Designing a minibinder against a YiiD C-terminal domain-containing protein

The target is a YiiD C-terminal domain-containing protein from a Bdellovibrionales bacterium.

Target sequence: MTTEQMLENINNKIPITQHMGLKVVECQLNEVSIAADFEKNRNHKMTAFGGSVATVLTLSCWAWITNYLDAQNLQNVEVSIHKCQIEYQKPIQQDFVATCYGTNDVESFNKMLLKKNKGRLHLTAEIKNNEGEVIVQFQGDFVAYKVN

Starting binder sequence: SLVEYMKGYSKEEQLEFLKAFIEEYLGDDENIQYYDEQIEDEMAGDDPDDFEDAFEFLLDKIARR

Backbone model:
């Protein structure tokens, strides 16, 4: 799936994201990166709103799974987040990029999705500052399930 | 093999073994809830191969640490 196709997919399936100034920067099996506009996601203290940060981190992982399923030609599969943990280490005061590097730990996921119509993936994502330091860390448990 | 030996036990006994296995070898892992939920999903239903699949999942997680 191209970066443009992924952005369209996100905005169509999750209408609130149309208001967040998002750009899909990378959409590969080894990386999904989503950039967000600071001004559209800032709070009154002139830092990025923690809820927006959480949303973009979640979307990077959701998009990774969505792109993976597309690459595997797996149709009629929905993806939901079940649980996440986020550590905000430093404030964000500029445009930010959430990156999910994906996982190669997909064998059990593929097997269970086909066998039980439901699979689980544990994914991580991060935001780095301009110096390459990780300033927000995300871990999420995602559930994919067959529909129809 | 352990898998073949455990196939003689009930699904409930198999699940209890898997949860004890998680606690023993993965109990300090911050993802322990994820492992528990995966095992419960794997063991749902009547498929006789469910235990092997669940056990292989846990062995893989140990190997990746």
């Amino acid at each position: 799936m191209t970066t443009e196709q992924m952005l369209e997919n996100i905005n169509n399936k999750i209408p609130i994201t149309q208001h967040m100034g998002l750009k899909v920067v990378e959409c590969q099996l080894n990386e999904v990166s989503i950039a967000a506009d600071f001004e559209k996601n800032r709070n009154h203290k002139m830092t990025a709103f923690g809820g927006s940060v959480a949303t973009v981190l979640t979307l990077s992982c959701w998009a990774w799974i969505t792109n993976y399923l597309d690459a595997q030609n797996l149709q009629n599969v929905e993806v939901s987040i079940h649980k996440c943990q986020i550590e905000y280490q430093k404030p964000i005061q500029q445009d930010f990029v959430a990156t999910c590097y994906g996982t190669n730990d997909v064998e059990s996921f593929n097997k269970m999705l086909l066998k039980k119509n439901k699979g689980r993936l544990h994914l991580t994502a991060e935001i780095k500052n301009n110096e390459g330091e990780v300033i927000v860390q995300f871990q999420g448990d995602f559930v994919a399930y067959k529909v129809n | 093999s352990l898998v073949e030996y455990m196939k003689g036990y009930s699904k409930e006994e198999q699940l209890e073994f898997l949860k004890a296995f998680i606690e023993e070898y993965l109990g300090d892992d911050e993802n322990i809830q994820y492992y528990d939920e995966q095992i419960e999903d794997e063991m749902a239903g009547d498929d006789p191969d469910d235990f092997e699949d669940a056990f292989e999942f846990l062995l893989d997680k140990i190997a990746r640490r």

All structures and binding effects here are computed estimates, which only experiments could confirm.

Trial 1. What happens when the binder takes N31Y in a loop and Y34V in its third helix?

Prediction: Binding is predicted to weaken, and the starting design remains the baseline. N31 hydrogen-bonds to target H122, while Y34 lies against target R120, L121, H122 and D141. The variant has no reliable pose. Valine probably cannot cover the same strand surface, although N31Y may share the blame.

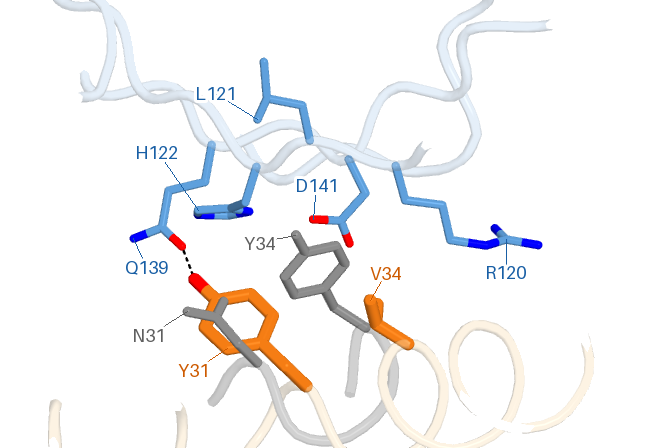
N31Y and Y34V near target R120, L121, H122, Q139 and D141, with old side chains gray, new ones orange and target residues blue. Throughout, dashed lines are the polar contacts of just the one model drawn; a bond that most other predictions lack is treated as absent in the text.

Trial 2. How does the binder fare with D41S in the third helix and D49Y in the fourth?

Prediction: It scores far below the baseline and cannot be placed with confidence. D41 rests on target M112 and forms salt bridges with target K118 and R120, whereas D49 only grazes target K115. Losing the charge at 41 is the likelier cause.

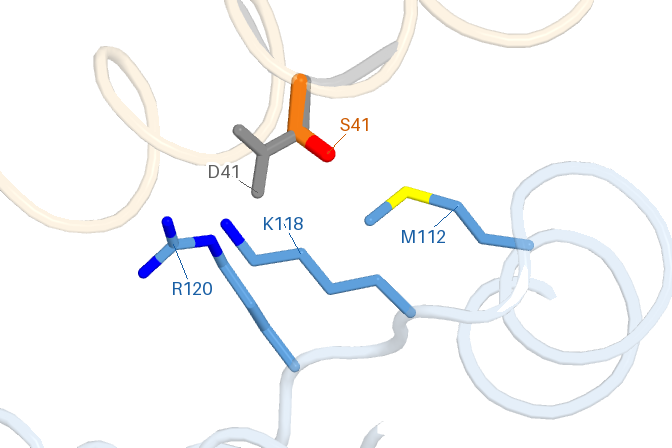
D41S laid onto the earlier pose, with target M112, K118 and R120.

Trial 3. What do D47E in a loop and R64Q near the binder's C-terminus do?

Prediction: Predicted binding is essentially unchanged, and the baseline stays. E47 still touches target K115 but loses the salt bridge, which binder D49 picks up. Q64 gives up arginine's hydrogen bond to target N104 and salt bridge with target D105. These losses appear either inexpensive or offset.

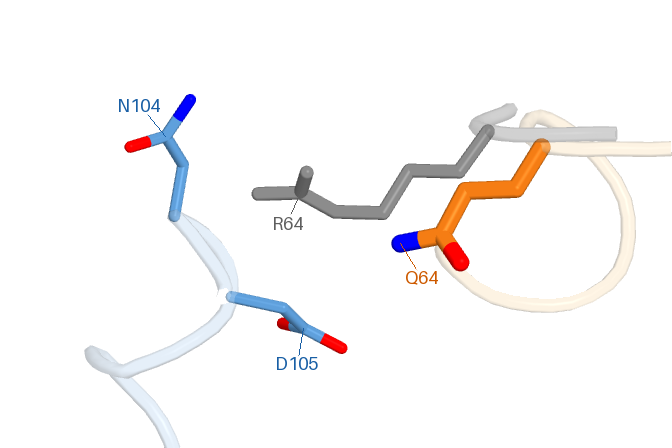
R64Q beside target N104 and D105.

Trial 4. What follows from D41G and D50P, both in binder helices?

Prediction: The pair is strongly disfavored by the calculation, and no dependable pose emerges. Glycine removes the carboxylate facing target K118 and R120, and proline removes the one facing target K115 and K116. Both residues can also destabilize helices, so the fold may suffer too.

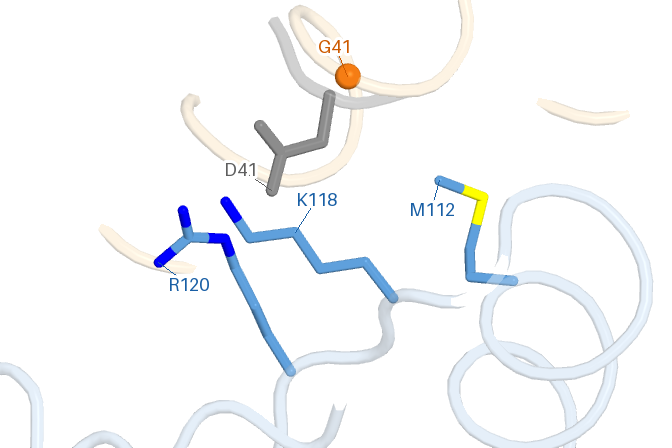
D41G with target M112, K118 and R120.

Trial 5. Where do Q33H and E42W, both in the third helix, leave the binder?

Prediction: Predicted binding is stronger, and this becomes the baseline. W42 keeps glutamate's contact with target M112 and backbone hydrogen bond to target K116, and extends to target K111. An indole plausibly suits methionine and the hydrocarbon stems of lysines. H33 loses the hydrogen bond to target K83, while binder Y34 and Q38 gain hydrogen bonds to the target's strand backbone. Binder E30 and D47 release target Q139 and K115, respectively. Neither edit can claim the gain alone.

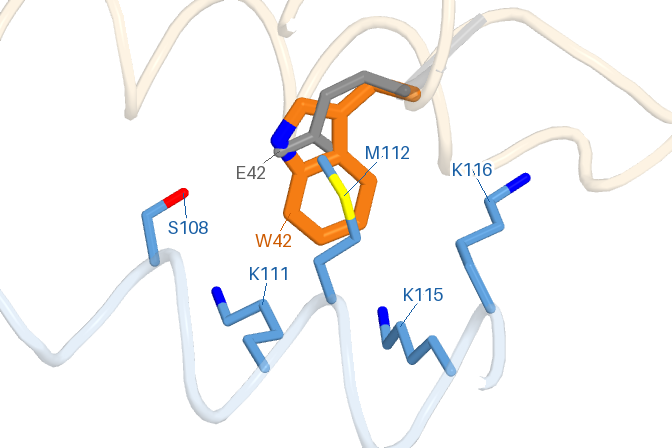
E42W among target S108, K111, M112, K115 and K116.

Trial 6. What is the effect of E37K, D47N and D53Q together?

Prediction: Binding is predicted to weaken sharply. K37 loses glutamate's hydrogen bond to target H82 and salt bridge with target R120, placing a positive charge against that arginine. Q53 surrenders the salt bridges with target K111 and K115, and position 47 had little contact to lose. This basic surface seems to need acidic partners.

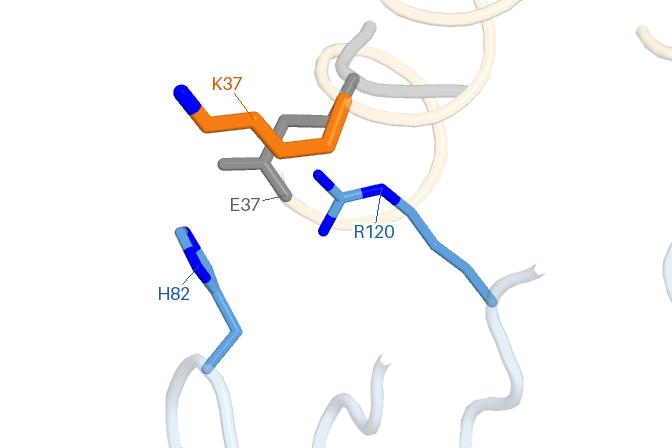
E37K beside target H82 and R120.

Trial 7. How do Y34L and R64K compare with the baseline?

Prediction: They are inferior by the score. L34 still meets target H122 and D141, but loses contact with R120 and L121 and has no hydroxyl to bond to the target backbone. K64 keeps its charge yet only brushes target D105 and E107. As with valine earlier, an aliphatic group seems a poor substitute for tyrosine at 34, though neither was tested alone.

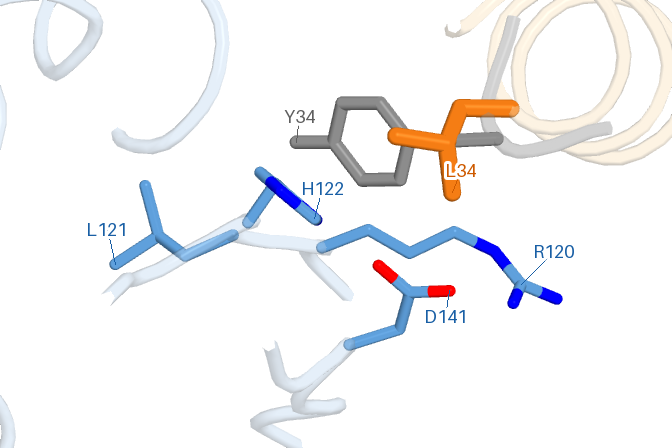
Y34L with target R120, L121, H122 and D141.

Trial 8. What comes of combining E30A, D53L and R64W?

Prediction: The calculation disfavors the combination. L53 leans on target K115 but cannot form aspartate's salt bridges with it or with target K111, and binder E56 also loses its bridge to K111. Neither A30 nor W64 holds a stable target contact. Hydrophobic contact at 53 apparently does not repay the lost polar interactions.

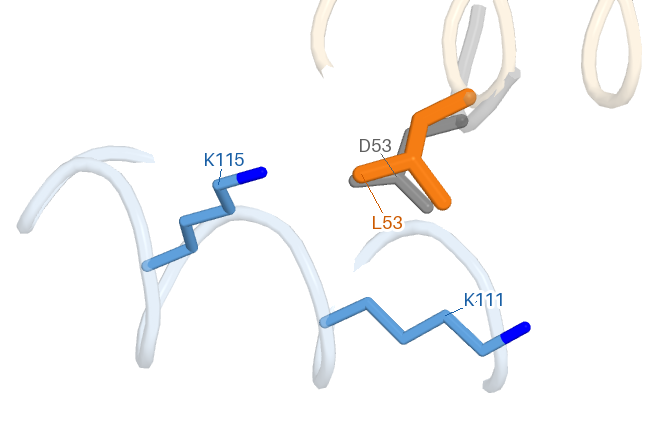
D53L beside target K111 and K115.

Trial 9. How does the design respond to D41H with R64Q?

Prediction: Predicted binding is much weaker, and the pose becomes uncertain. Histidine lacks the negative charge that pairs with target K118 and R120. Because R64Q was tolerated in trial 3, albeit in another background, suspicion falls mainly on position 41.

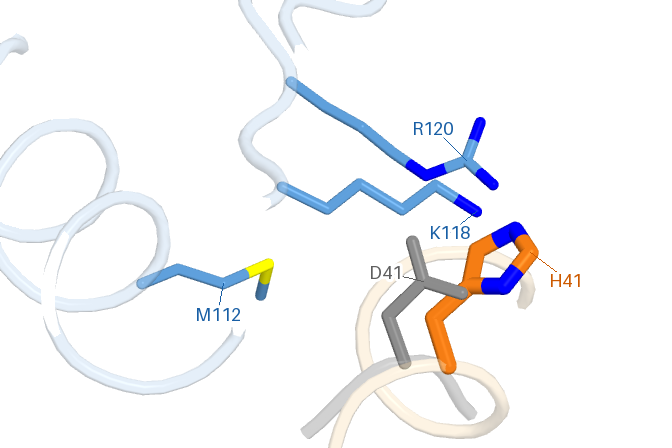
D41H laid onto the earlier pose, with target M112, K118 and R120.

Trial 10. What about D50S and R64Y, at opposite ends of the fourth helix?

Prediction: The variant scores below the baseline. S50 drops the salt bridge with target K116, and Y64 finds no lasting partner in place of target N104 and D105. Removing complementary charges at both ends of the helix probably accounts for the decline.

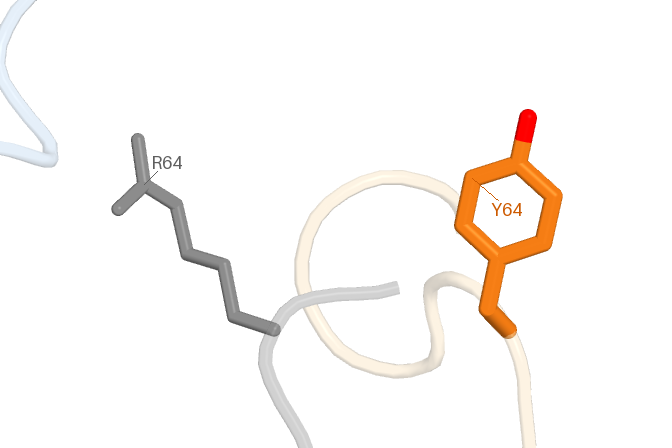
R64Y with the old binder laid onto the new pose, where no target residue is close enough to be drawn.

Trial 11. What changes with E37H in the third helix and K61W in the fourth?

Prediction: Binding is predicted to weaken. H37 preserves the hydrogen bond to target H82 and the contact with target R120, but not the salt bridge. W61 trades a salt bridge with target D105 for contact with target H122. As in trial 6, removing the acid at 37 relieves a like-charge approach to target D141, yet pairing with R120 may matter more.

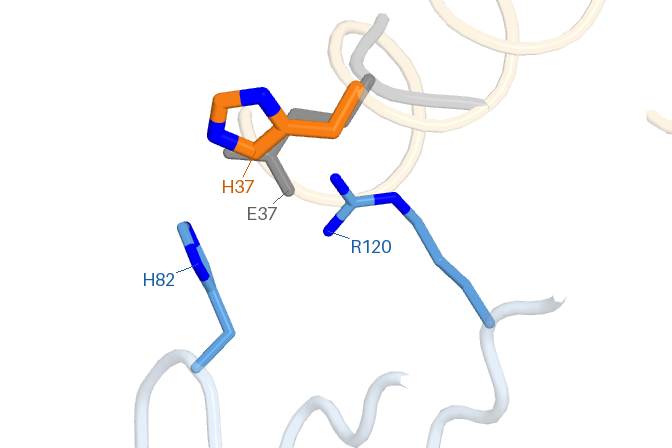
E37H beside target H82 and R120.

Trial 12. How do N31I and K61Q affect the binder?

Prediction: They are favored by the calculation and join the baseline. I31 lies against target H122, as asparagine did, but offers the ring a nonpolar surface. Q61 replaces the salt bridge to target D105 with a hydrogen bond. Binder W42 gains contact with target K115, while Y34 loses its hydrogen bond to the target H122 backbone. A closer fit is plausible, but the contacts do not settle which edit helps.

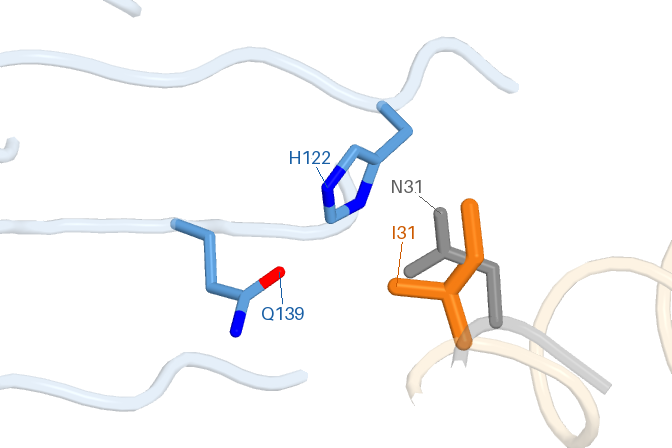
N31I near target H122 and Q139.

Trial 13. What results from Q38I in the third helix together with R64Q?

Prediction: The design is far inferior by the score, and its pose shifts. Position 38 moves from target M112 to R120, and Q64 settles against target T103, L121 and H122. Binder I31 leaves target H122, and Y34 loses target L121 and its hydrogen bond to the R120 backbone. The new contacts seem to come at the expense of better ones.

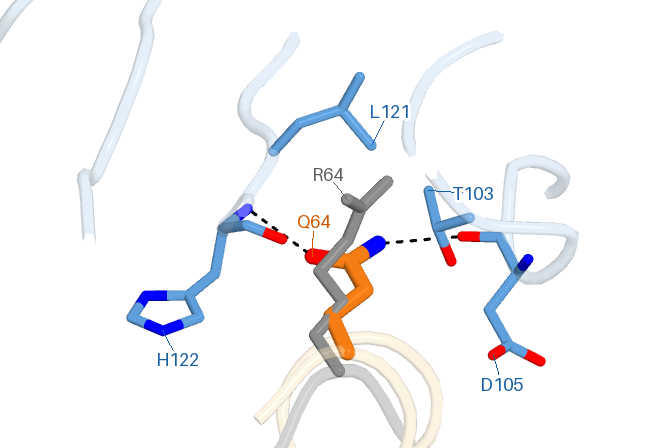
R64Q with the old binder laid onto the new pose, near target T103, D105, L121 and H122.

Trial 14. What do I31L and Q61H do to the baseline?

Prediction: Predicted binding is weaker. L31 still touches target H122, and H61 still hydrogen-bonds to target D105. Binder W42 loses target K115, while Y34 regains its bond to the target H122 backbone. Such similar contacts leave the decline largely unexplained.

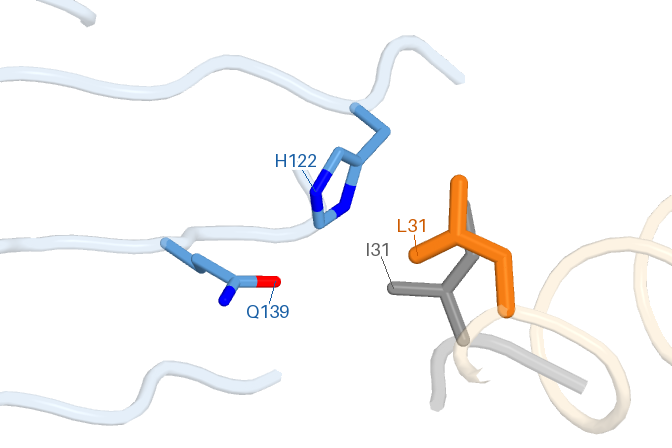
I31L near target H122 and Q139.

Trial 15. How does the binder do with H33Y and W42L?

Prediction: It scores far below the baseline. In this baseline H33 touches target K83 and hydrogen-bonds to target D141, and tyrosine keeps both. L42 retains target M112 and the backbone bond to K116, but loses tryptophan's reach to K111 and K115 and its hydrogen bond to S108. This points to the indole's breadth and NH group as the main loss.

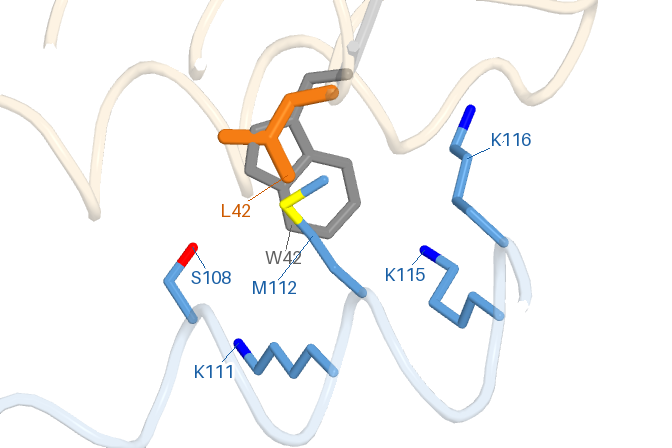
W42L among target S108, K111, M112, K115 and K116.

Trial 16. What happens with I31K and Q38Y?

Prediction: The edits are predicted to weaken binding. K31 stays on target H122. Y38 keeps target M112, adds S108 and R120, and hydrogen-bonds to the backbone of S108 and F109. However, binder W42 loses its bond to target S108, and E37 no longer packs against target R120. Tyrosine may crowd its neighbors, or lysine may suit position 31 poorly.

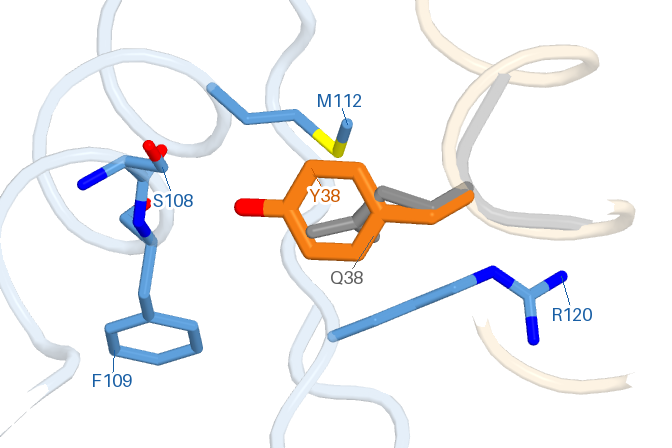
Q38Y with target S108, F109, M112 and R120.

Trial 17. What is the outcome of I32V, Q38V and A44D?

Prediction: The variant is superior by the score and becomes the baseline. V38 exchanges target M112 for R120, and binder D41 now packs against that arginine too. D44 keeps the backbone hydrogen bond to target K116 and adds a negative charge near it, without a salt bridge. Position 32 has no regular target contact before or after. Isoleucine at 38 also reached R120 in trial 13, so that contact alone cannot explain the gain. Valine's smaller size may help, but the accompanying edits differ.

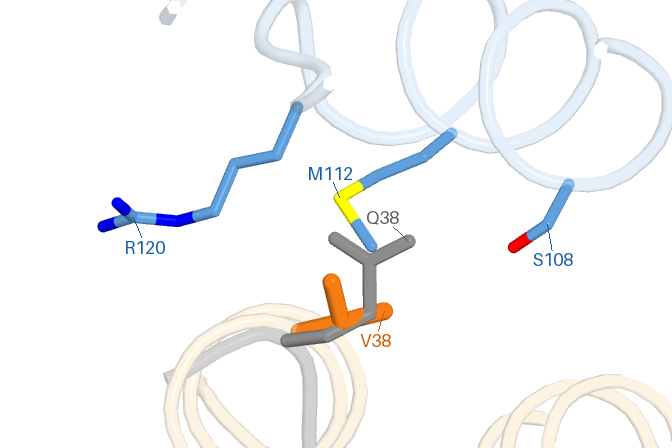
Q38V with target S108, M112 and R120.

Trial 18. What do F55Y and I62V in the fourth helix bring?

Prediction: Predicted binding is far weaker, with no trustworthy pose. Neither F55 nor I62 steadily touches the target, so interface contacts offer no explanation. The added hydroxyl or shortened side chain may disturb the binder's own packing.

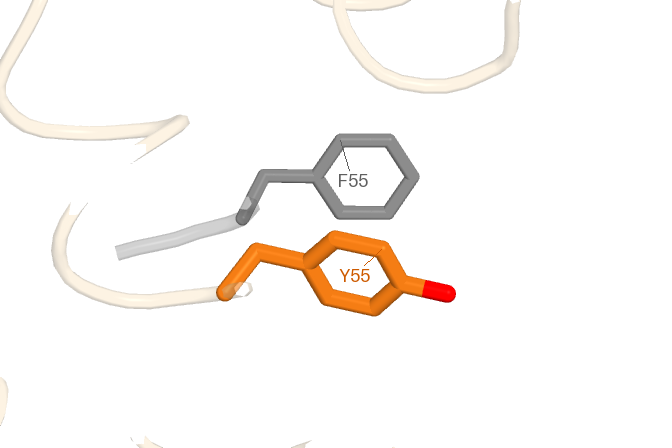
F55Y, with no target residue close enough to be drawn.

Trial 19. How does the design fare with G45D, D53M and D60Y?

Prediction: The calculation strongly disfavors it and finds no reliable placement. M53 cannot form aspartate's salt bridges with target K111 and K115, and replacing G45, which skims target K116, may strain the binder's loop. D60Y removes a like-charge approach to target E107, but any benefit is hidden.

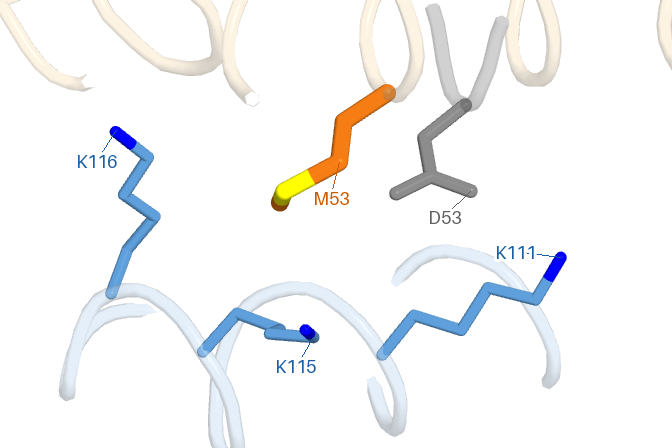
D53M with target K111, K115 and K116.

The best design overall comes from trial 17. It carries N31I, I32V, Q33H, Q38V, E42W, A44D and K61Q, has a confidently modelled interface, and scores far above the start.

Final binder sequence: SLVEYMKGYSKEEQLEFLKAFIEEYLGDDEIVHYYDEVIEDWMDGDDPDDFEDAFEFLLDQIARR

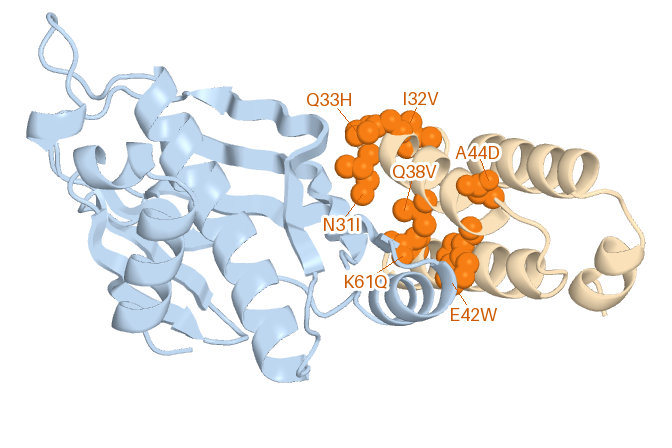
The final complex, with the target pale blue, the binder pale orange and side chains that differ from the start as orange spheres.

What, then, does this target want? The predictions favor acids facing its basic residues: binder D41 at target K118 and R120, E37 at R120, D53 at K111 and K115, and D50 at K116. They also favor large aromatics that can hydrogen-bond, with binder Y34 across the target strand from R120 to H122 and W42 against target S108, K111, M112 and K115.

Around these, the favored design has isoleucine at 31 against target H122, a compact valine at 38 against target R120, and glutamine at 61 bonding to target D105. Arginine at 64 suits target N104 and D105, although one variant tolerates its loss.

The predictions argue against neutralizing or reversing those acids, shrinking the aromatics, adding bulk at 38 or 64, and assuming that F55 and I62 are free to change because they make no steady target contact. Since every trial combines edits, each preference for a single position remains an inference.